Target, the monooxygenase component MmoB/DmpM from Bacillales: MANERVKLVGPVVRDPELAEALVAAIEADNPGVEVFVDDRGGYIRIHTPQRCRITRKSLQEALGRPITLSRIEPELVSFAGRIRYIGDDEVLFYLERED

Starting design, an 80-residue minibinder: NRRARIRALARATLRELRRRLGPSRNVRIRLFRLEGDDGDEEEYYAFEYNEDDEGLNEEAADIIALIGIQLQDLVRAILQ

The site centred on an exposed target strand running through Val77, Ser78 and Phe79, which paired backbone to backbone with the binder's second strand. The binder's first strand lay over target Glu73, Pro74, Leu76, Phe79 and Ile83. Its second helix faced target Arg14, Arg40, Tyr43 and Arg45, and a loop reached target Arg5, Lys7 and Leu8.

All structures and binding effects here were computed, and none was measured. Each trial was compared with the template, meaning the best design up to that point. Swaps always refer to binder residues.

## Trial 1

The swaps p.Tyr44Phe/p.Ala46Val/p.Tyr49Ile altered the pairing strand. Tyr44 had rested on target Pro74, Ala46 on target Leu76 and Phe79, and Tyr49 along target Ser78 to Gly81, with a hydrogen bond to target His47. The result was a large predicted loss. Phe44 kept its contact, but Val46 shifted to target Glu73 and Ile49 lost the backbone pairing, suggesting that the strand had slipped.

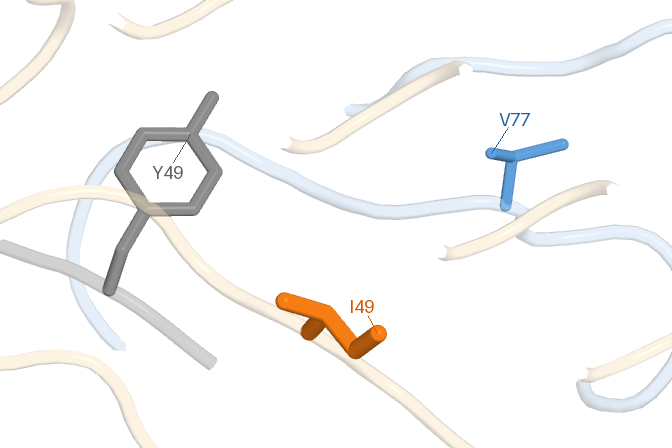
p.Tyr49Ile near target Val77, with the old binder laid onto the new pose, the old side chain gray, the new one orange and target residues blue. Here and below, any dashes link polar atoms that lie close in one sampled model; the text follows the consensus of the predictions, so the two can differ.

## Trial 2

In p.Tyr44Leu, the ring lying against target Pro74 became a branched aliphatic chain. The variant came out far behind in the prediction. It could not be placed reliably on the target. Aromatic rings stack well against proline, which leucine may have been unable to match.

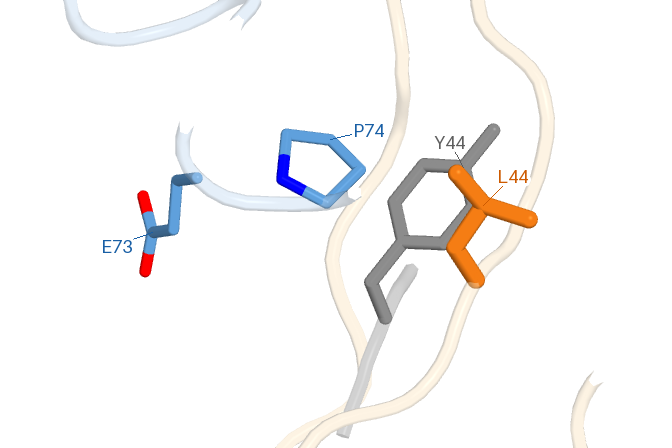
p.Tyr44Leu with target Glu73 and Pro74.

## Trial 3

Before p.Leu34Ile/p.Phe47Met/p.Asp53Pro, Leu34 touched target Ser70, Glu73 and Pro74, Phe47 paired with the target strand, and Asp53 formed a salt bridge with target Lys7. The predicted effect was strongly negative. Met47 preserved the pairing, but Ile34 reached only target Ser70 and Pro53 had no lasting contact. Thinner packing and the missing charge may both have contributed.

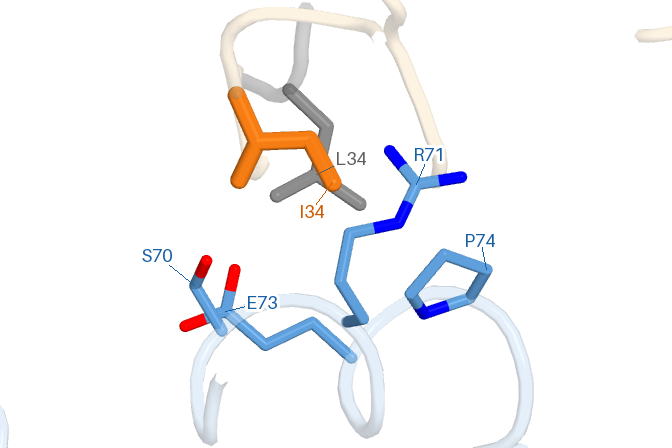
p.Leu34Ile with target Ser70, Arg71, Glu73 and Pro74.

## Trial 4

Next came p.Arg28Lys/p.Arg30Gln/p.Asp52Glu. Arg28 had bridged to target Glu96, Arg30 had lain on target Phe79 and bonded to the target Ile83 backbone, and Asp52 had grazed target Lys7. A large predicted loss followed. Glu52 gained a backbone hydrogen bond to target Lys7, but Gln30 only brushed target Ile83, and Lys28 lost the salt bridge while staying near the like-charged target Arg82. The arginines' reach probably mattered.

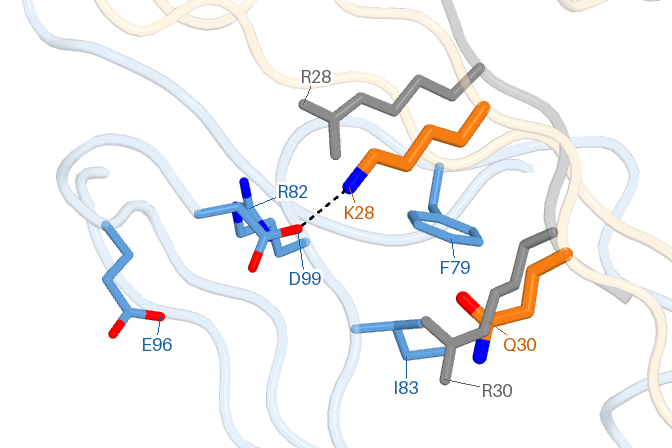
p.Arg28Lys/p.Arg30Gln with target Phe79, Arg82, Ile83 and Glu96.

## Trial 5

Three acids were replaced in p.Glu51Thr/p.Asp53Phe/p.Glu58Tyr. They had formed salt bridges with target Arg5, Lys7 and Arg45, respectively. This design fell far behind in the prediction. No dependable binding pose emerged, perhaps because so much negative charge was removed opposite a basic surface.

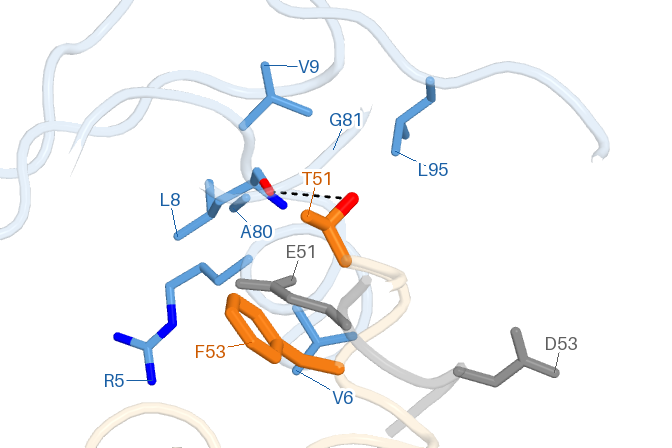
p.Glu51Thr/p.Asp53Phe with target Arg5, Leu8, Ala80 and Leu95.

## Trial 6

The single swap p.Glu51Pro changed a loop residue that had bridged to target Arg5, touched target Lys7 and Leu8, and bonded to the latter's backbone. It gave a predicted gain and became the template. Pro51 nestled against target Lys7, Leu8, Gly81 and Leu95, while binder Asp52 took over the salt bridge to target Lys7 from Asp53. Proline likely suited this largely nonpolar patch and may have stiffened the loop.

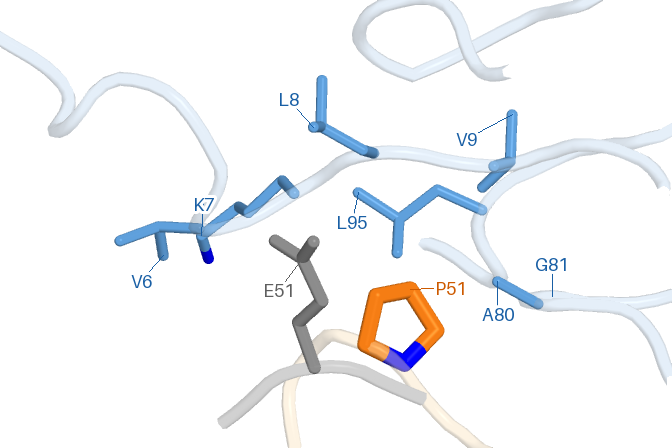
p.Glu51Pro with target Lys7, Leu8, Gly81 and Leu95.

## Trial 7

With p.Glu48Lys, the charge was reversed on a residue that lay on target Phe79 and formed a salt bridge with target Arg82. The predicted effect was negative and large. Lys48 found target Glu96 instead, but still lay against target Arg82. The new bridge apparently could not offset turning an attraction into a repulsion.

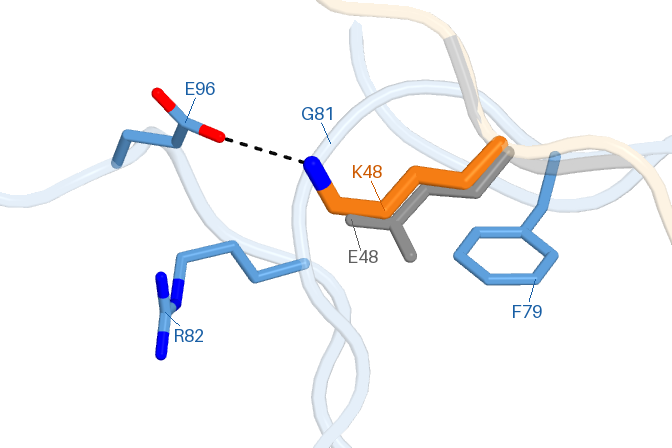
p.Glu48Lys with target Phe79, Gly81, Arg82 and Glu96.

## Trial 8

That reversal recurred in p.Phe47Ala/p.Glu48Lys/p.Leu66Met. Glu48 had been bridged to target Arg82, Phe47 backbone-bonded to target Phe79, and Leu66 set against target Tyr43. The prediction put the variant far behind, with no trustworthy pose. Lys48 had been costly alone, so the other swaps could not be judged.

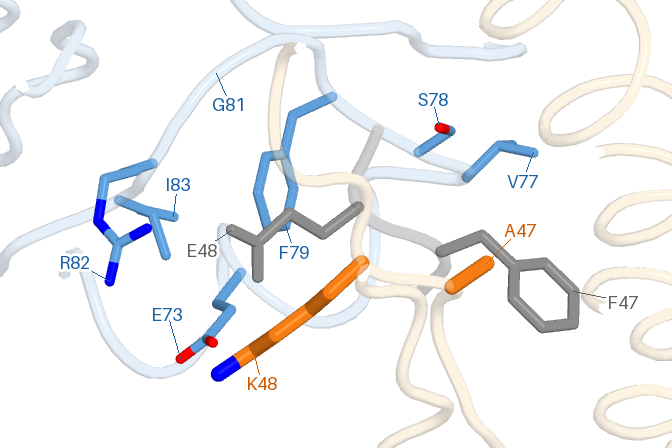
p.Phe47Ala/p.Glu48Lys with target Val77, Ser78, Phe79 and Arg82.

## Trial 9

The set p.Tyr44Phe/p.Asp52Ala/p.Ile64Leu involved Tyr44 on target Pro74, Asp52 against target Lys7 and Leu95, and Ile64, which skimmed target Ser78. It brought a large predicted loss. Phe44 stayed on the proline and Leu64 made no stable contact. Ala52 gave up target Leu95 and the salt bridge to target Lys7, a plausible cause, though the lost tyrosine hydroxyl could also have mattered.

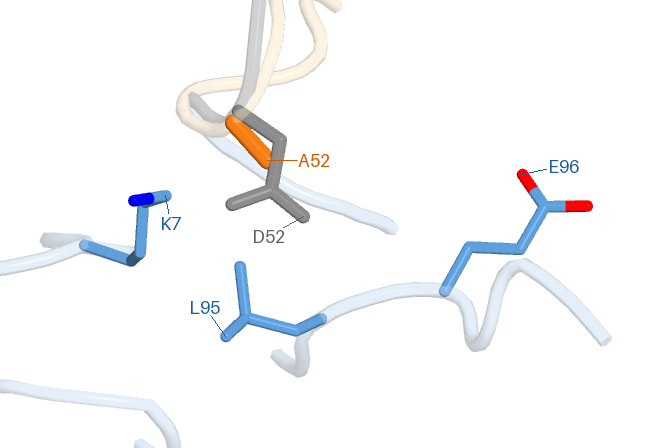
p.Asp52Ala with target Lys7, Leu95 and Glu96.

## Trial 10

In the second helix, p.Asp73Ala removed the acid paired with target Arg14. The predicted effect was negative. Ala73 made no sustained contact, so the salt bridge seems to have been useful, perhaps partly by offsetting the nearby positive charge of binder Arg76.

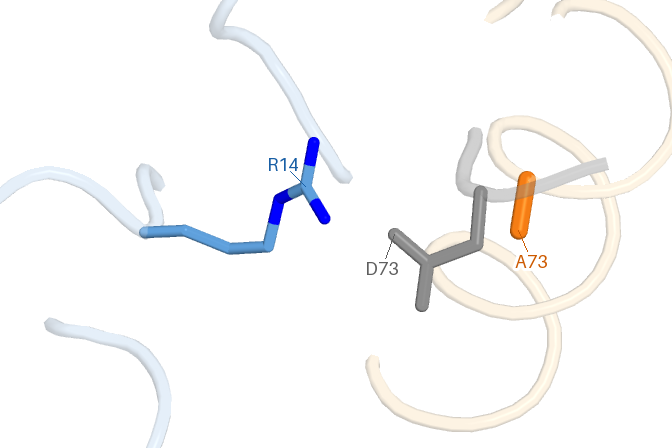
p.Asp73Ala with target Arg14.

## Trial 11

The swap p.Leu66Glu put an acid where leucine had leaned on target Tyr43. The prediction was essentially unchanged, and the template was kept. Glu66 hardly met the ring, which suggested that the leucine's packing had contributed little.

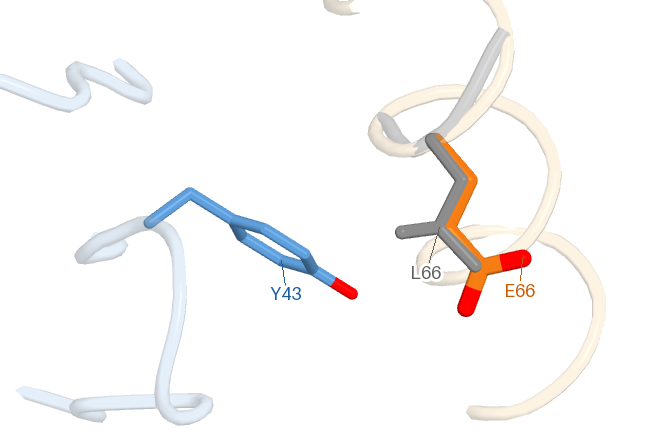
p.Leu66Glu with target Tyr43.

## Trial 12

In p.Asp52Glu/p.Leu66Glu/p.Ile69Val, the outgoing residues were Asp52 on target Lys7 and Leu95, Leu66 on target Tyr43, and Ile69 on target Arg14, Tyr43 and Val77. The variant came out ahead in the prediction, and all three swaps entered the template. Glu52 kept its packing without the salt bridge, Glu66 grazed target Tyr43, and Val69 held only target Arg14 and Val77. These reduced contacts did not explain the gain. Glu66 had been neutral alone, pointing to the other swaps or the combination.

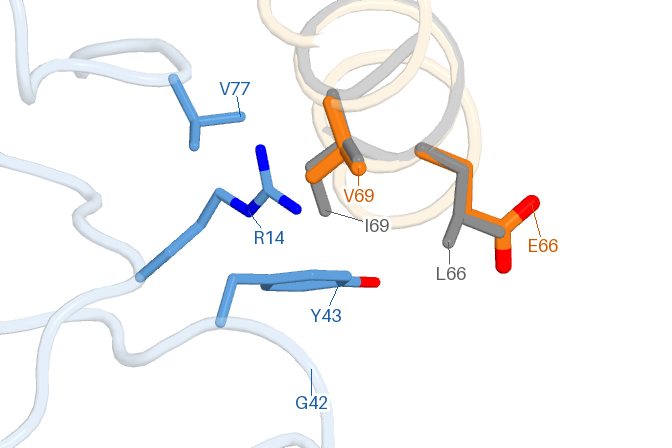
p.Leu66Glu/p.Ile69Val with target Arg14, Tyr43 and Val77.

## Trial 13

Ahead of p.Leu34Val/p.Glu35Pro/p.Gln72Ile, Leu34 covered target Ser70, Glu73 and Pro74, and Glu35 brushed target Arg71. Gln72 hydrogen-bonded to target Arg14 and the target backbone from Pro74 to Leu76. The outcome was a predicted loss. Val34 retained only target Pro74, Pro35 remained marginal, and Ile72 just rested on target Val77. Losing the glutamine's hydrogen bonds was a likely cost.

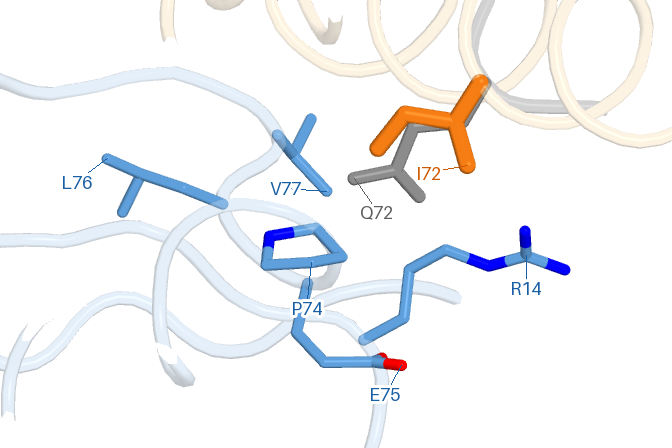
p.Gln72Ile with target Arg14, Pro74, Glu75, Leu76 and Val77.

## Trial 14

The swaps p.Leu34Asp/p.Glu48Tyr/p.Val69Leu affected Leu34 beside target Glu73 and Pro74, Glu48 at target Arg82, and Val69 on target Arg14 and Val77. Their predicted effect was heavily negative. The binder's placement became uncertain. Putting an acid near target Glu73 and removing the partner of target Arg82 were both possible causes.

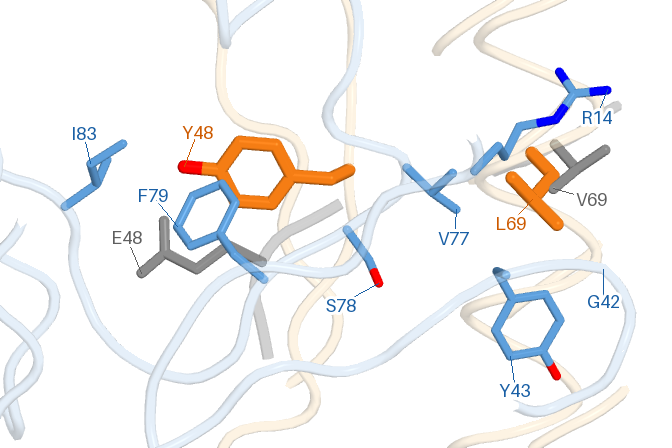
p.Glu48Tyr/p.Val69Leu with target Arg14, Tyr43, Val77 and Phe79, the variant laid onto the earlier design's pose.

## Trial 15

In p.Leu34Asp/p.Pro51Gln/p.Gln72Met, Leu34 had touched target Ser70, Glu73 and Pro74, Pro51 had sat among target Leu8, Ala80, Gly81 and Leu95, and Gln72 had bonded to target Arg14 and nearby backbone. The predicted loss was large. Asp34 and Gln51 made only glancing contacts, and Met72 packed without hydrogen bonds. Polar groups had replaced nonpolar packing and vice versa, so each swap may have been a mismatch.

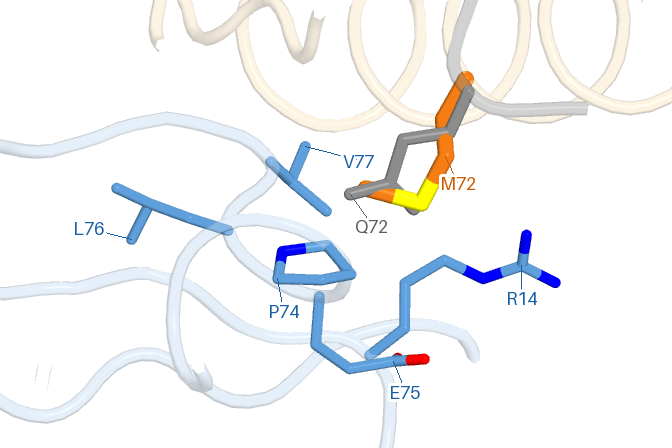
p.Gln72Met with target Arg14, Glu75, Leu76 and Val77.

## Trial 16

Both strands changed in p.Arg28His/p.Leu34Tyr/p.Ala46Ile. Arg28 had paired with target Glu96, Leu34 had lain by target Pro74, and Ala46 had faced target Leu76 and Phe79. The design finished far behind in the prediction. Tyr34 bonded to target Arg71 and Ile46 spread to target Glu73 and Ser78, but His28 lost contact and binder Phe32 left target Leu76. The extra bulk may have displaced better contacts.

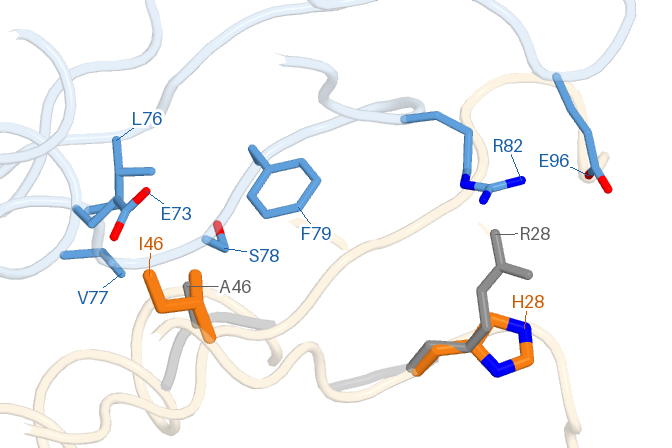
p.Arg28His/p.Ala46Ile with target Leu76, Phe79, Arg82 and Glu96.

## Trial 17

Alone, p.Phe32Met replaced the ring lying among target Glu73, Leu76, Phe79 and Ile83. A large predicted loss resulted. Met32 fell short of target Ile83, and binder Arg30 lost its bond to that residue's backbone. A broad, rigid ring evidently filled this hydrophobic patch better than a flexible chain.

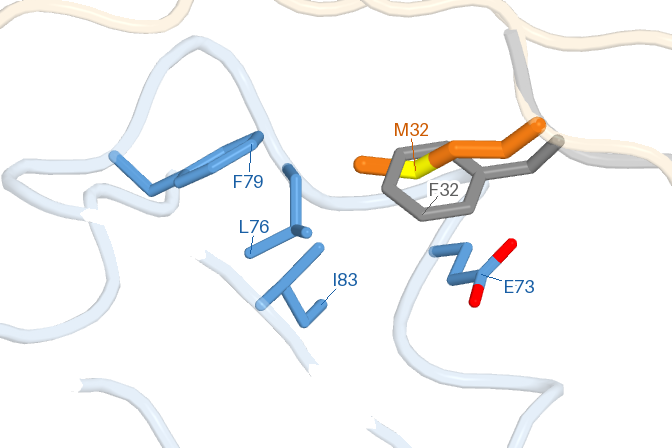
p.Phe32Met with target Glu73, Leu76, Phe79 and Ile83.

## Trial 18

Tested by itself, p.Leu34Val shortened the side chain touching target Ser70, Glu73 and Pro74. It came out level with the template in the prediction and was not adopted. Val34 kept only target Pro74, so the other contacts seemed dispensable. This also pointed to the swaps at binder positions 35 and 72 as the cost in trial 13.

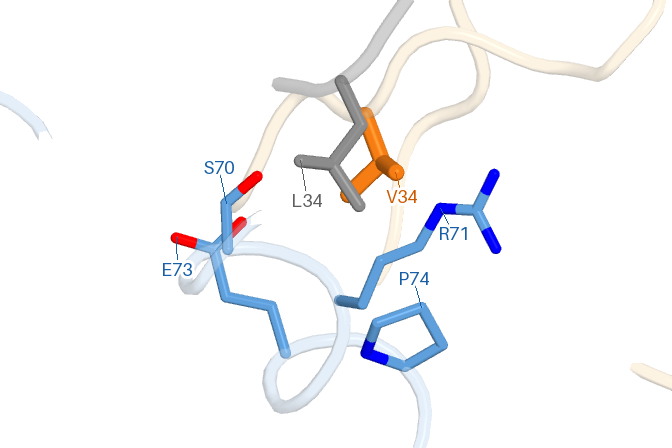
p.Leu34Val with target Ser70, Arg71, Glu73 and Pro74.

## Trial 19

Before p.Glu58Phe/p.Ile64Met/p.Val69Ile, Glu58 was bridged to target Arg45, Ile64 lightly touched target Ser78, and Val69 met target Arg14 and Val77. The predicted effect was sharply negative. Phe58 merely lay against target Arg45, Met64 had no consistent contact, and Ile69 regained target Tyr43. The lost salt bridge may have been responsible, as may the reversal of the earlier swap at position 69.

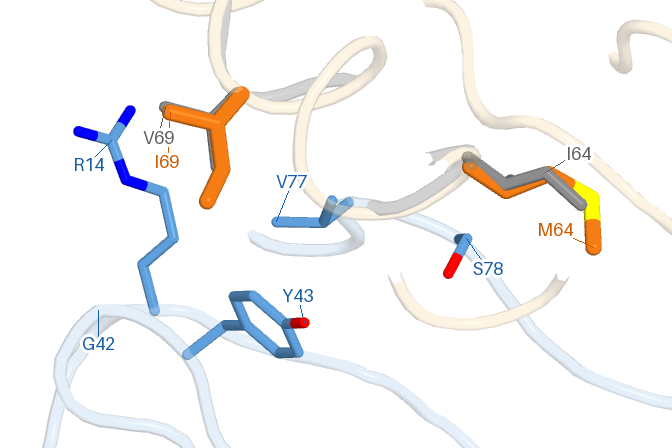
p.Ile64Met/p.Val69Ile with target Arg14, Tyr43, Val77 and Ser78.

## What the predictions favored

The best design overall came from trial 12 and carried p.Glu51Pro/p.Asp52Glu/p.Leu66Glu/p.Ile69Val: NRRARIRALARATLRELRRRLGPSRNVRIRLFRLEGDDGDEEEYYAFEYNPEDEGLNEEAADIIAEIGVQLQDLVRAILQ

It came out ahead of the start in the prediction, with a confidently modelled interface.

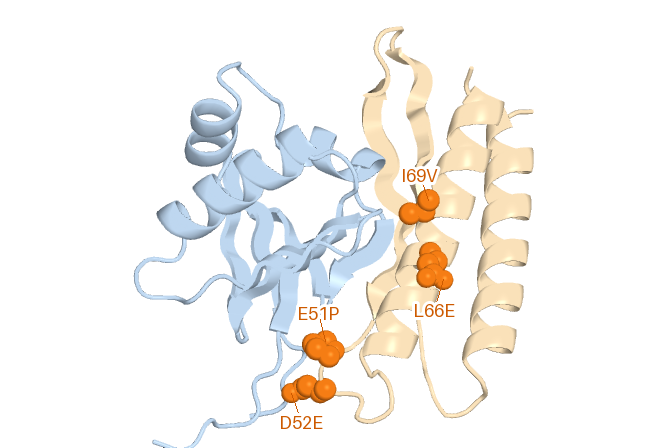
The final complex, with the target pale blue, the binder pale orange and side chains that differ from the start as orange spheres.

The predictions favored a binder strand paired through positions 47 and 49 with target Phe79 and Gly81, flanked by close-fitting side chains. Single swaps supported Phe32 on the hydrophobic patch around target Phe79, Tyr44 on target Pro74, and Pro51 against target Leu8 and Leu95. They also supported acids at binder positions 48 and 73, opposite target Arg82 and Arg14.

Combined swaps gave weaker support for binder Arg28 and Arg30, a small Ala46, an acidic residue at 52, Glu58 facing target Arg45, Val69, and the hydrogen-bonding Gln72. Binder Asp62, bridged to target Arg40 and Arg45, was never varied. Position 34 tolerated valine, and position 66 tolerated glutamate.

The changes to avoid, on these predictions, were replacing the rings at binder positions 32 and 44 with non-aromatic chains, putting a positive charge at 48, and stripping away the acids that faced the target's arginines.